Client: The target is an ACT domain-containing protein from Candidatus Micrarchaeota: MKEITIVTNNEVGSLAAIAEVLGGVGVNIEAISAYGRDNEAIFRVITNDYTTAVKSLSKLPTVKRVKEADVLIVKLMNRPGELGKMTRRLSNRGVNLESLYIVSRKQDFTEVAVKPQENQFPLAKEILGIK

The starting design is a 77-residue minibinder: SALADILEAAGYEDIESEVAYAGPYDEDGTKMLALVSAVITLPKTGARMRLTFMVIYPPDEDPDETAKAQLRKLISN

The predicted pose of the binder on its target:
Amino acid sequence: MKEITIVTNNEVGSLAAIAEVLGGVGVNIEAISAYGRDNEAIFRVITNDYTTAVKSLSKLPTVKRVKEADVLIVKLMNRPGELGKMTRRLSNRGVNLESLYIVSRKQDFTEVAVKPQENQFPLAKEILGIK
Amino acid sequence: SALADILEAAGYEDIESEVAYAGPYDEDGTKMLALVSAVITLPKTGARMRLTFMVIYPPDEDPDETAKAQLRKLISN
Repeated sequence: MKEITIVTNNEVGSLAAIAEVLGGVGVNIEAISAYGRDNEAIFRVITNDYTTAVKSLSKLPTVKRVKEADVLIVKLMNRPGELGKMTRRLSNRGVNLESLYIVSRKQDFTEVAVKPQENQFPLAKEILGIK
Repeated sequence: SALADILEAAGYEDIESEVAYAGPYDEDGTKMLALVSAVITLPKTGARMRLTFMVIYPPDEDPDETAKAQLRKLISN
């Protein structure tokens, strides 16, 4: 599964700018994740049109990098503690997560986007039962 | 919640927020994660959008103050 990784300066207005650019070109944002560290912010987007999104965001002056990246999608039962159980299963096997965010909440399950470190994708897939 | 207050102050509407996860983030336990999520209405388009914020903090810090500072910077206009 793919997401868009967007790196910006950690500045006021970056989230709104991303949402407005994508809205302006008719790209739907299904889910967006944000993480700020020091001088950089990292946004991760699941959308209906990755090519248009990357192209339009590349023109935004505050965007340092934008690219498609691999991500794992996990369906969790809508029960308390399911997310914590998943993170513990990964950490018990030494998997480090770069990101974790909610994609959607459905009636019976929640879709979660999970990004391990790049060299740990095969191990994370094995632990999570993803082909 | 602090996320809802910050989103409201930034002009977002119809905010449904939750803490989706709070606990250890790394294998050696030196970092904690608060995963804070909201569904909002974008003011210009009326579209519903899900946001998730990762707040990573040391276990000995006050998560509420760390979360507020990081979230304000990411969300403010």

Where do they meet?

Consultant: The binder's third strand pairs with the target strand carrying Ile32 and Ala34. On one side, the binder's second helix lies against target Asn10, Tyr35 and Gly36. On the other, its sheet and loops reach target Leu83, Leu100, Ile102 and Arg105. Everything here is computational: structures and outcomes come from prediction, not an assay. Each step makes one substitution in the template, meaning the best design so far.

Client: Binder Leu35, in the second strand, rests against target Leu100. Is L35F likely to hurt the interaction?

Consultant: Yes, it is predicted to hurt it badly. Phe35 touches target Leu83, Leu100 and Tyr101, but binder Ala20 loses contact with target Ile102, and binder Tyr25 loses a hydrogen bond. The ring may be too bulky for the sheet to settle against this patch. Leu35 stays.

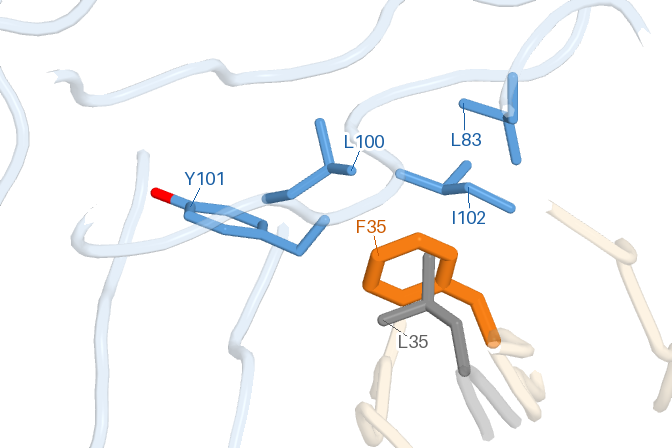
L35F beside target Leu83, Leu100, Tyr101 and Ile102, with the old side chain gray, the new one orange and target residues blue. Here and below, any dashes link polar atoms that lie close in one sampled model; the text follows the consensus of the predictions, so the two can differ.

Client: Binder Arg50, in the third strand, pairs with the backbone of target Ile32, touches Ile102 and lies near the positive Arg105. How does R50N affect recognition?

Consultant: Predicted recognition suffers, so Arg50 stays. Asn50 keeps the pairing, adds hydrogen bonds to the backbone of target Glu30 and Val103, and removes the like-charge pair. Those changes look favorable, and although some packing is lost elsewhere, the contacts do not clearly explain the decline.

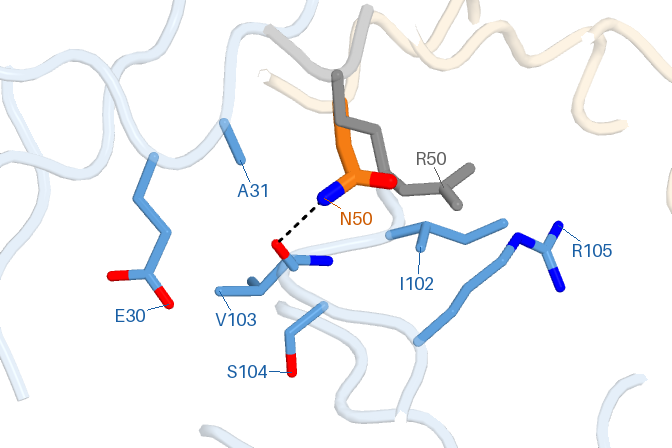
R50N with target Glu30, Ala31, Ile102, Val103 and Arg105.

Client: Further along that strand, Met54 pairs with the backbone of target Ala34 and lies against Tyr35 and Ser99. Is binding gained or reduced with M54N?

Consultant: Reduced, in the prediction. Asn54 only grazes the target, and its backbone pairing is gone. A short polar amide probably cannot fill the space that flexible, nonpolar methionine occupies. The template keeps Met54.

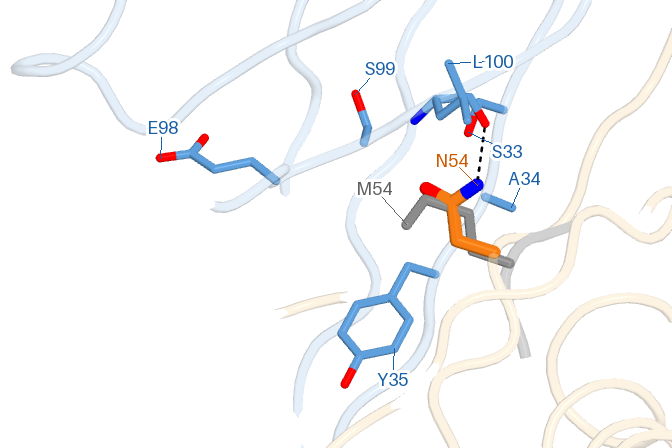
M54N with target Ala34, Tyr35, Ser99 and Leu100.

Client: Binder Leu74, in the second helix, touches target Ala34, Tyr35 and Gly36. What is the impact of L74I on binding strength?

Consultant: Predicted binding strength increases, and L74I enters the template. Ile74 meets target Tyr35, Ala41 and Phe43, while its backbone forms a hydrogen bond with that of target Leu15. The different branching may seat the helix better in this design, though contacts also shift elsewhere.

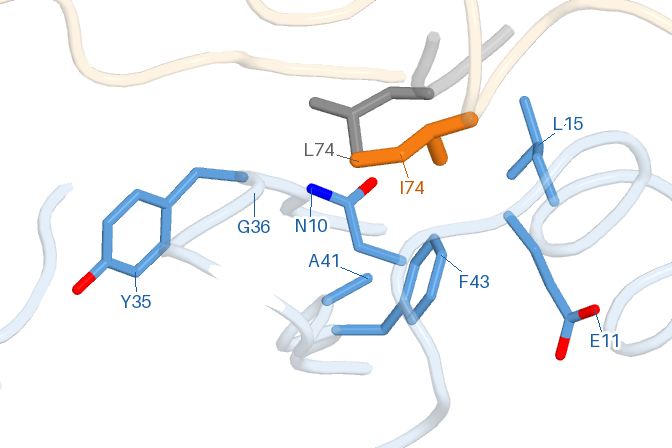
L74I with target Leu15, Tyr35, Gly36, Ala41 and Phe43.

Client: Binder Leu51, in the third strand, nestles against target Leu15 and Ile32. What's L51Q likely to do to binding?

Consultant: It is expected to diminish it sharply. Gln51 still touches target Ile32 but not Leu15, and neighboring binder Thr52 loses its backbone pairing with target Ala34. The likely cost is burying an amide among hydrophobic side chains that offer it no hydrogen bonds. Leu51 stays.

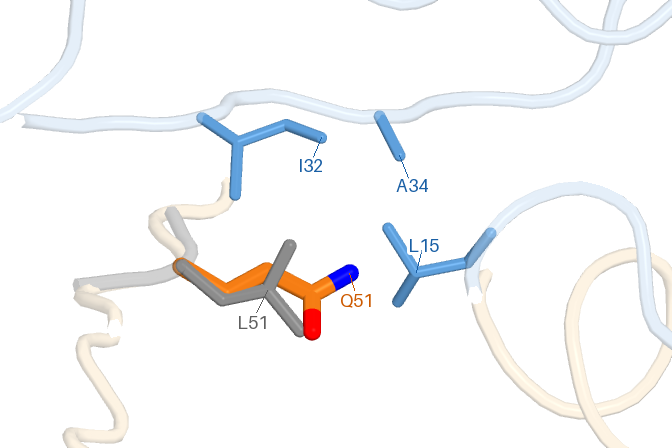
L51Q with target Leu15, Ile32 and Ala34.

Client: Binder Leu71, in the second helix, only brushes target Ala34, Tyr35 and Gly36. Would L71N hurt the interaction?

Consultant: No, it is predicted to help. Asn71 forms a hydrogen bond to the backbone of target Gly36, and elsewhere binder Tyr12 reaches target Leu15 and binder Tyr21 reaches target Leu76. An amide plausibly suits this stretch of backbone better than a loosely placed leucine. The template now carries L74I and L71N.

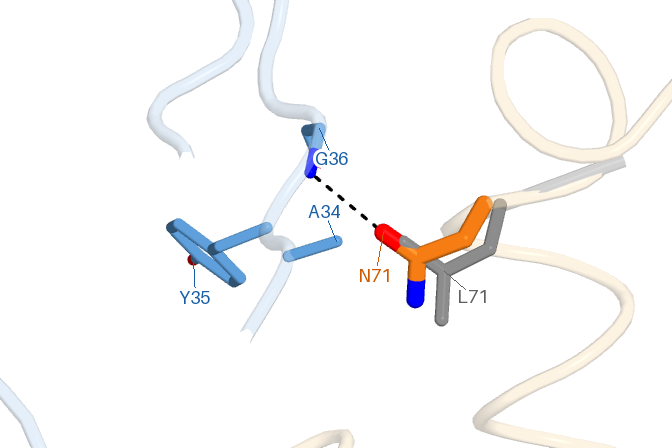
L71N with target Ala34, Tyr35 and Gly36.

Client: Binder Ile74 now touches target Asn10, Ser14, Ala41 and Phe43, with a backbone bond to Leu15. How does reverting it, I74L, affect recognition?

Consultant: Modelled recognition looks essentially the same. Leu74 keeps the backbone bond and touches target Ala34 and Phe43. With Asn71 present, the helix may sit well with either side chain, so isoleucine's earlier advantage seems to depend on context. The template keeps Ile74.

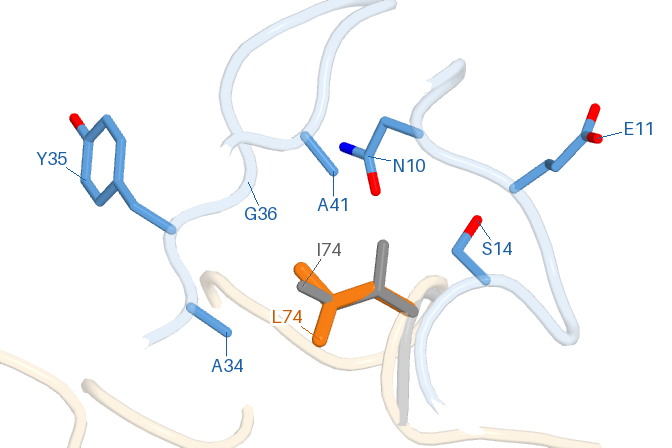
I74L with target Asn10, Ser14, Ala34 and Ala41.

Client: Binder Glu18, in the first strand, forms a salt bridge with target Arg105. Is binding gained or reduced with E18F?

Consultant: Neither; predicted binding is about unchanged. Phe18 lies against target Ile102 and Arg105, so aromatic packing may compensate for the missing charge pair. Glu18 stays.

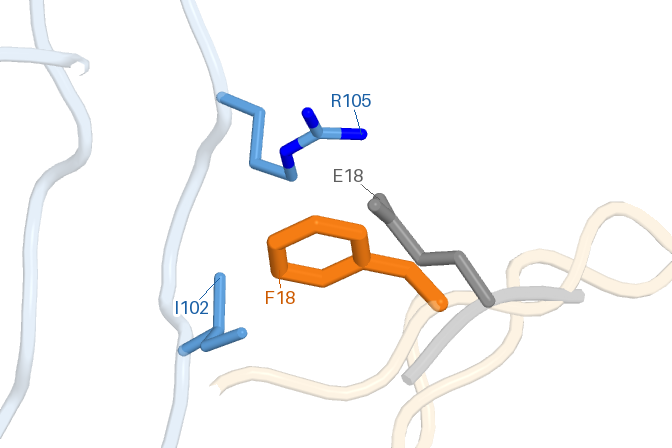
E18F with target Ile102 and Arg105.

Client: E18W replaces the same salt-bridging glutamate with a larger ring. What is the impact on binding strength?

Consultant: Computed binding strength is essentially unaffected. Trp18 also rests on target Ile102 and Arg105. This position appears to have room for either ring, with neither offering an advantage over the salt bridge, and the template stands.

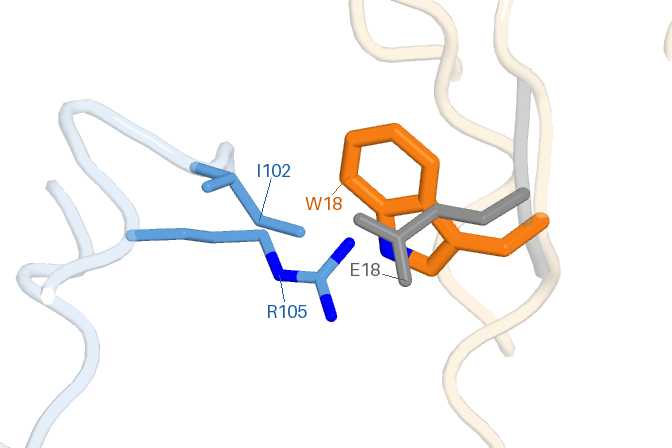
E18W with target Ile102 and Arg105.

Client: Back to binder Leu51 and its contacts with target Leu15 and Ile32. What's L51A likely to do to binding?

Consultant: Likely nothing, by the prediction, although Ala51 scarcely reaches target Ile32. Set beside L51Q, made in an earlier template, this suggests that the hydrophobic patch tolerates a smaller side chain much better than a polar one. Leu51 is retained.

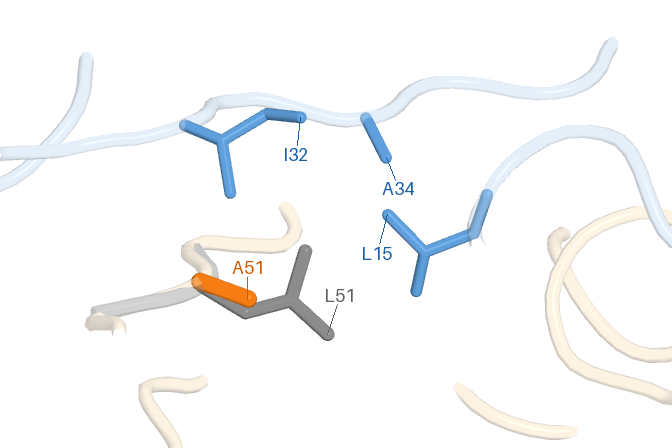
L51A with target Leu15, Ile32 and Ala34.

Client: Binder Glu27 sits in a loop, in marginal contact with target Arg88. Is E27A likely to hurt the interaction?

Consultant: No, the predicted interaction stays about the same. Ala27 is just as peripheral, and no other contacts change, so the glutamate probably contributes little. The substitution is not carried forward.

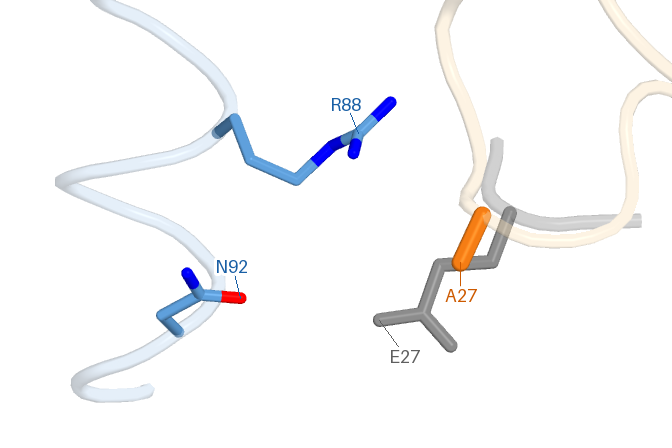
E27A with target Arg88 and Asn92.

Client: Binder Thr52, in the third strand, pairs with target Ile32 and Ala34, touches Tyr101 and forms a hydrogen bond to the backbone of Ile102. What does T52Q do to recognition?

Consultant: Recognition looks much the same in the prediction. Gln52 preserves all those contacts and adds packing against target Ile102. Strand pairing uses the backbone, which may explain why both side chains serve. Thr52 stays.

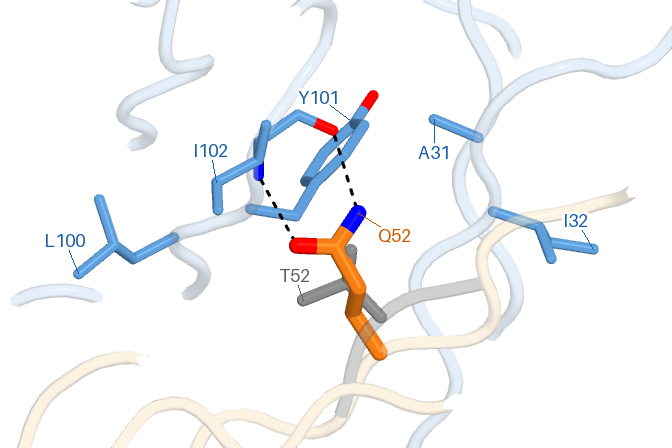
T52Q with target Ile32, Tyr101 and Ile102.

Client: Binder Gln70, in the second helix, leans on target Tyr35 and shares a hydrogen bond with it. Is binding gained or reduced with Q70A?

Consultant: Neither, as modelled. Ala70 gives up both contacts and only skims target Gly36. The hydrogen bond may be worth little overall, as is common where water can supply a replacement. The template is unchanged.

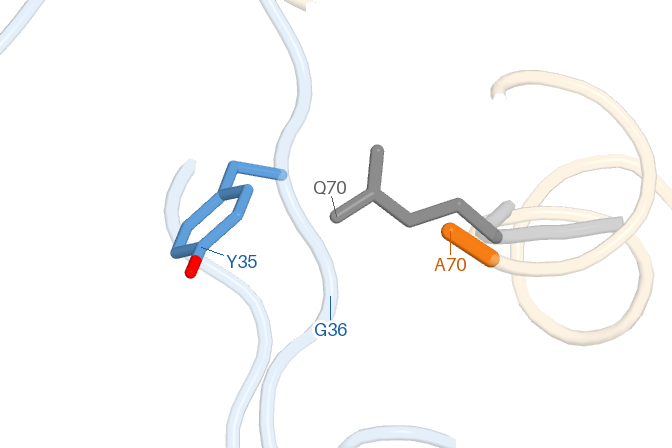
Q70A with target Tyr35 and Gly36.

Client: In the current template, binder Leu35 sits among target Leu83, Leu100 and Ile102. What impact does L35G have on binding strength?

Consultant: Predicted binding strength decreases greatly. Gly35 makes no consistent contact with the target, and binder Tyr12 and Tyr21 lose contacts too. Glycine probably leaves a hydrophobic gap and may loosen the strand. Since phenylalanine also fares badly, this site seems to need a nonpolar side chain of about leucine's size. Leu35 stays.

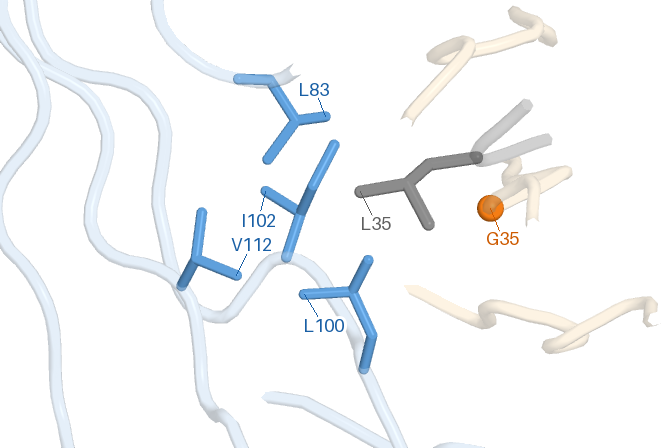
L35G with target Leu83, Leu100, Ile102 and Val112.

Client: Binder Tyr25, in a loop, forms a hydrogen bond to target Arg88 through its own backbone. What's Y25Q likely to do to binding?

Consultant: Little or no change is expected. Gln25 has no lasting contact with the target, which suggests that neither the ring nor that bond matters much here. The template keeps Tyr25.

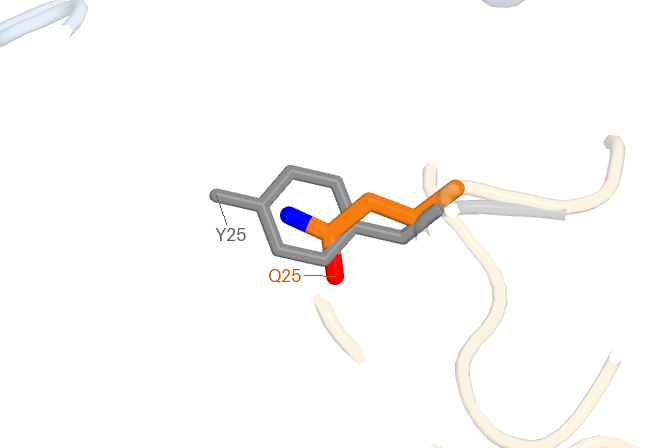
Y25Q, with no target residue close enough to be drawn.

Client: Binder Tyr21, also in a loop, touches target Leu76, Leu83 and Thr110. It forms hydrogen bonds with target Asn78 and Thr110 and the backbone of Leu76 and Met77. Would Y21L hurt the interaction?

Consultant: No, the computed interaction stays about level. Leu21 loses those hydrogen bonds but still contacts target Leu83 and Thr110. That packing may be sufficient, with the polar network contributing less than its appearance suggests. Tyr21 remains.

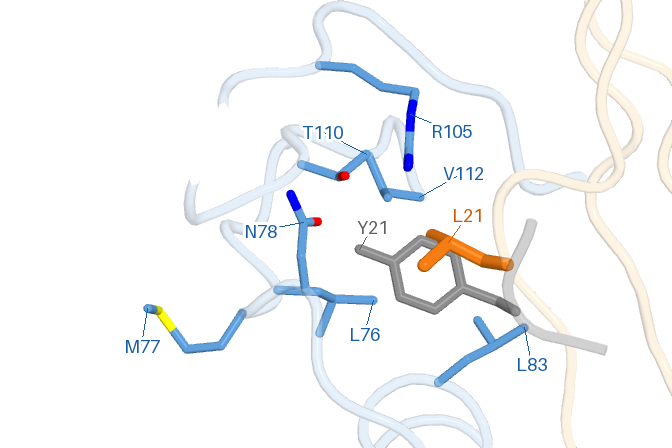
Y21L with target Leu76, Met77, Asn78, Leu83 and Thr110.

Client: Binder Glu27 hardly reaches target Arg88 from its loop. How does shortening it with E27D affect recognition?

Consultant: Predicted recognition is essentially the same. Asp27 forms a salt bridge with target Arg88, while binder Tyr25 loses its bond to that arginine. One peripheral contact may simply replace another, and Glu27 stays.

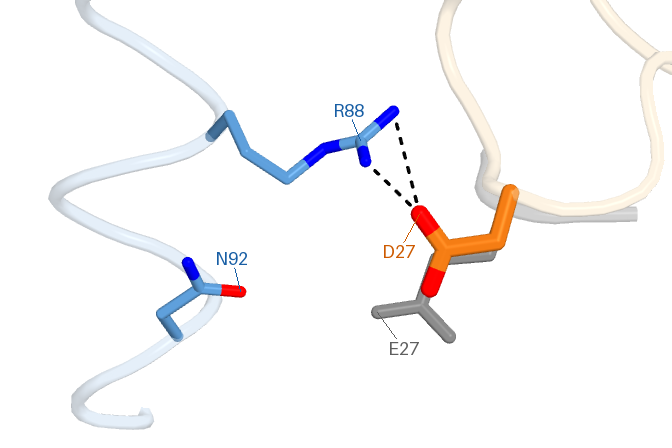
E27D with target Arg88 and Asn92.

Client: E27I puts a branched, nonpolar side chain at that same spot near target Arg88. Is binding gained or reduced?

Consultant: Neither; it is predicted to be about unchanged, so the template stands. Ile27 makes no stable contact with the target. With alanine, aspartate and isoleucine all comparable to glutamate, this position appears to have little influence.

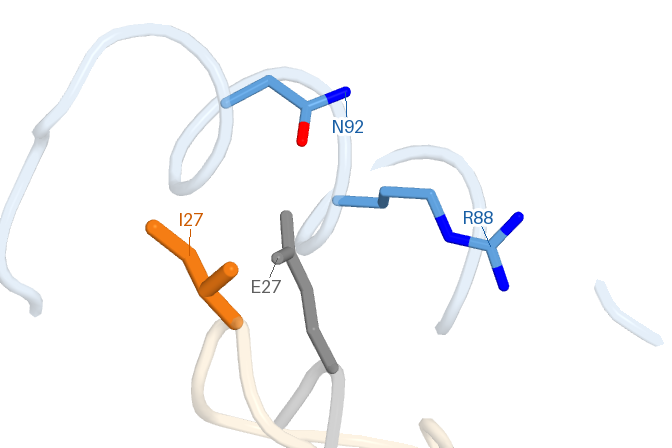
E27I with target Arg88 and Asn92.

Client: Q70D places a negative charge where binder Gln70 packs and hydrogen-bonds with target Tyr35. What is the impact on binding strength?

Consultant: Modelled binding strength is about the same. Like alanine, Asp70 lets go of target Tyr35 and only brushes Gly36, again suggesting that the glutamine's contacts are dispensable. Gln70 is retained.

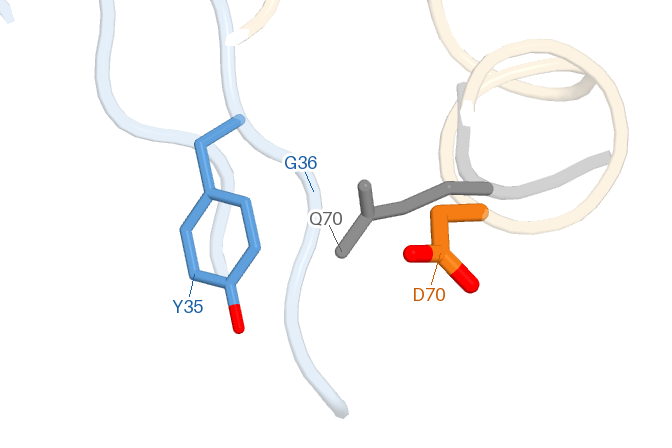
Q70D with target Tyr35 and Gly36.

Client: Which variant ranks best overall?

Consultant: The template carrying L71N and L74I, which is predicted to bind far better than the start and has a confidently modelled interface: SALADILEAAGYEDIESEVAYAGPYDEDGTKMLALVSAVITLPKTGARMRLTFMVIYPPDEDPDETAKAQNRKIISN

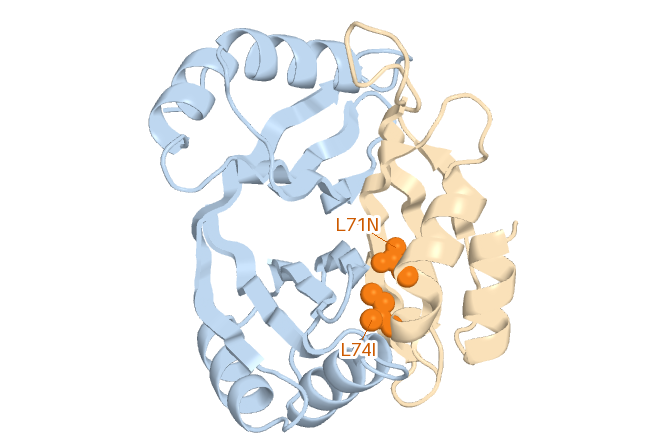
The whole final complex, with the target pale blue, the binder pale orange and the side chains changed by L71N and L74I as orange spheres.

Client: What does this target want from a binder?

Consultant: The predictions favor a binder strand paired with target Ile32 and Ala34, with well-fitted nonpolar side chains around it. The clearest preference is for binder Leu35 against target Leu83, Leu100 and Ile102, where both phenylalanine and glycine are costly. Binder position 51, facing target Leu15 and Ile32, accepts leucine or alanine, but glutamine should be avoided. Binder Met54 and Arg50 are each preferred to asparagine, even though Arg50 starts near a like charge.

In the binder's second helix, the predictions favor Asn71, which bonds to the backbone of target Gly36, and a branched hydrophobic residue at position 74 near target Phe43. Isoleucine leads there at first, while leucine does about as well once Asn71 is present.

Binder positions 18, 21, 25, 27, 52 and 70 tolerate the substitutions tried, one at a time. An extra salt bridge or aromatic contact among them brings no predicted gain, so the priority is to preserve the strand pairing, match side-chain size at position 35 and keep polar groups out of the hydrophobic patches.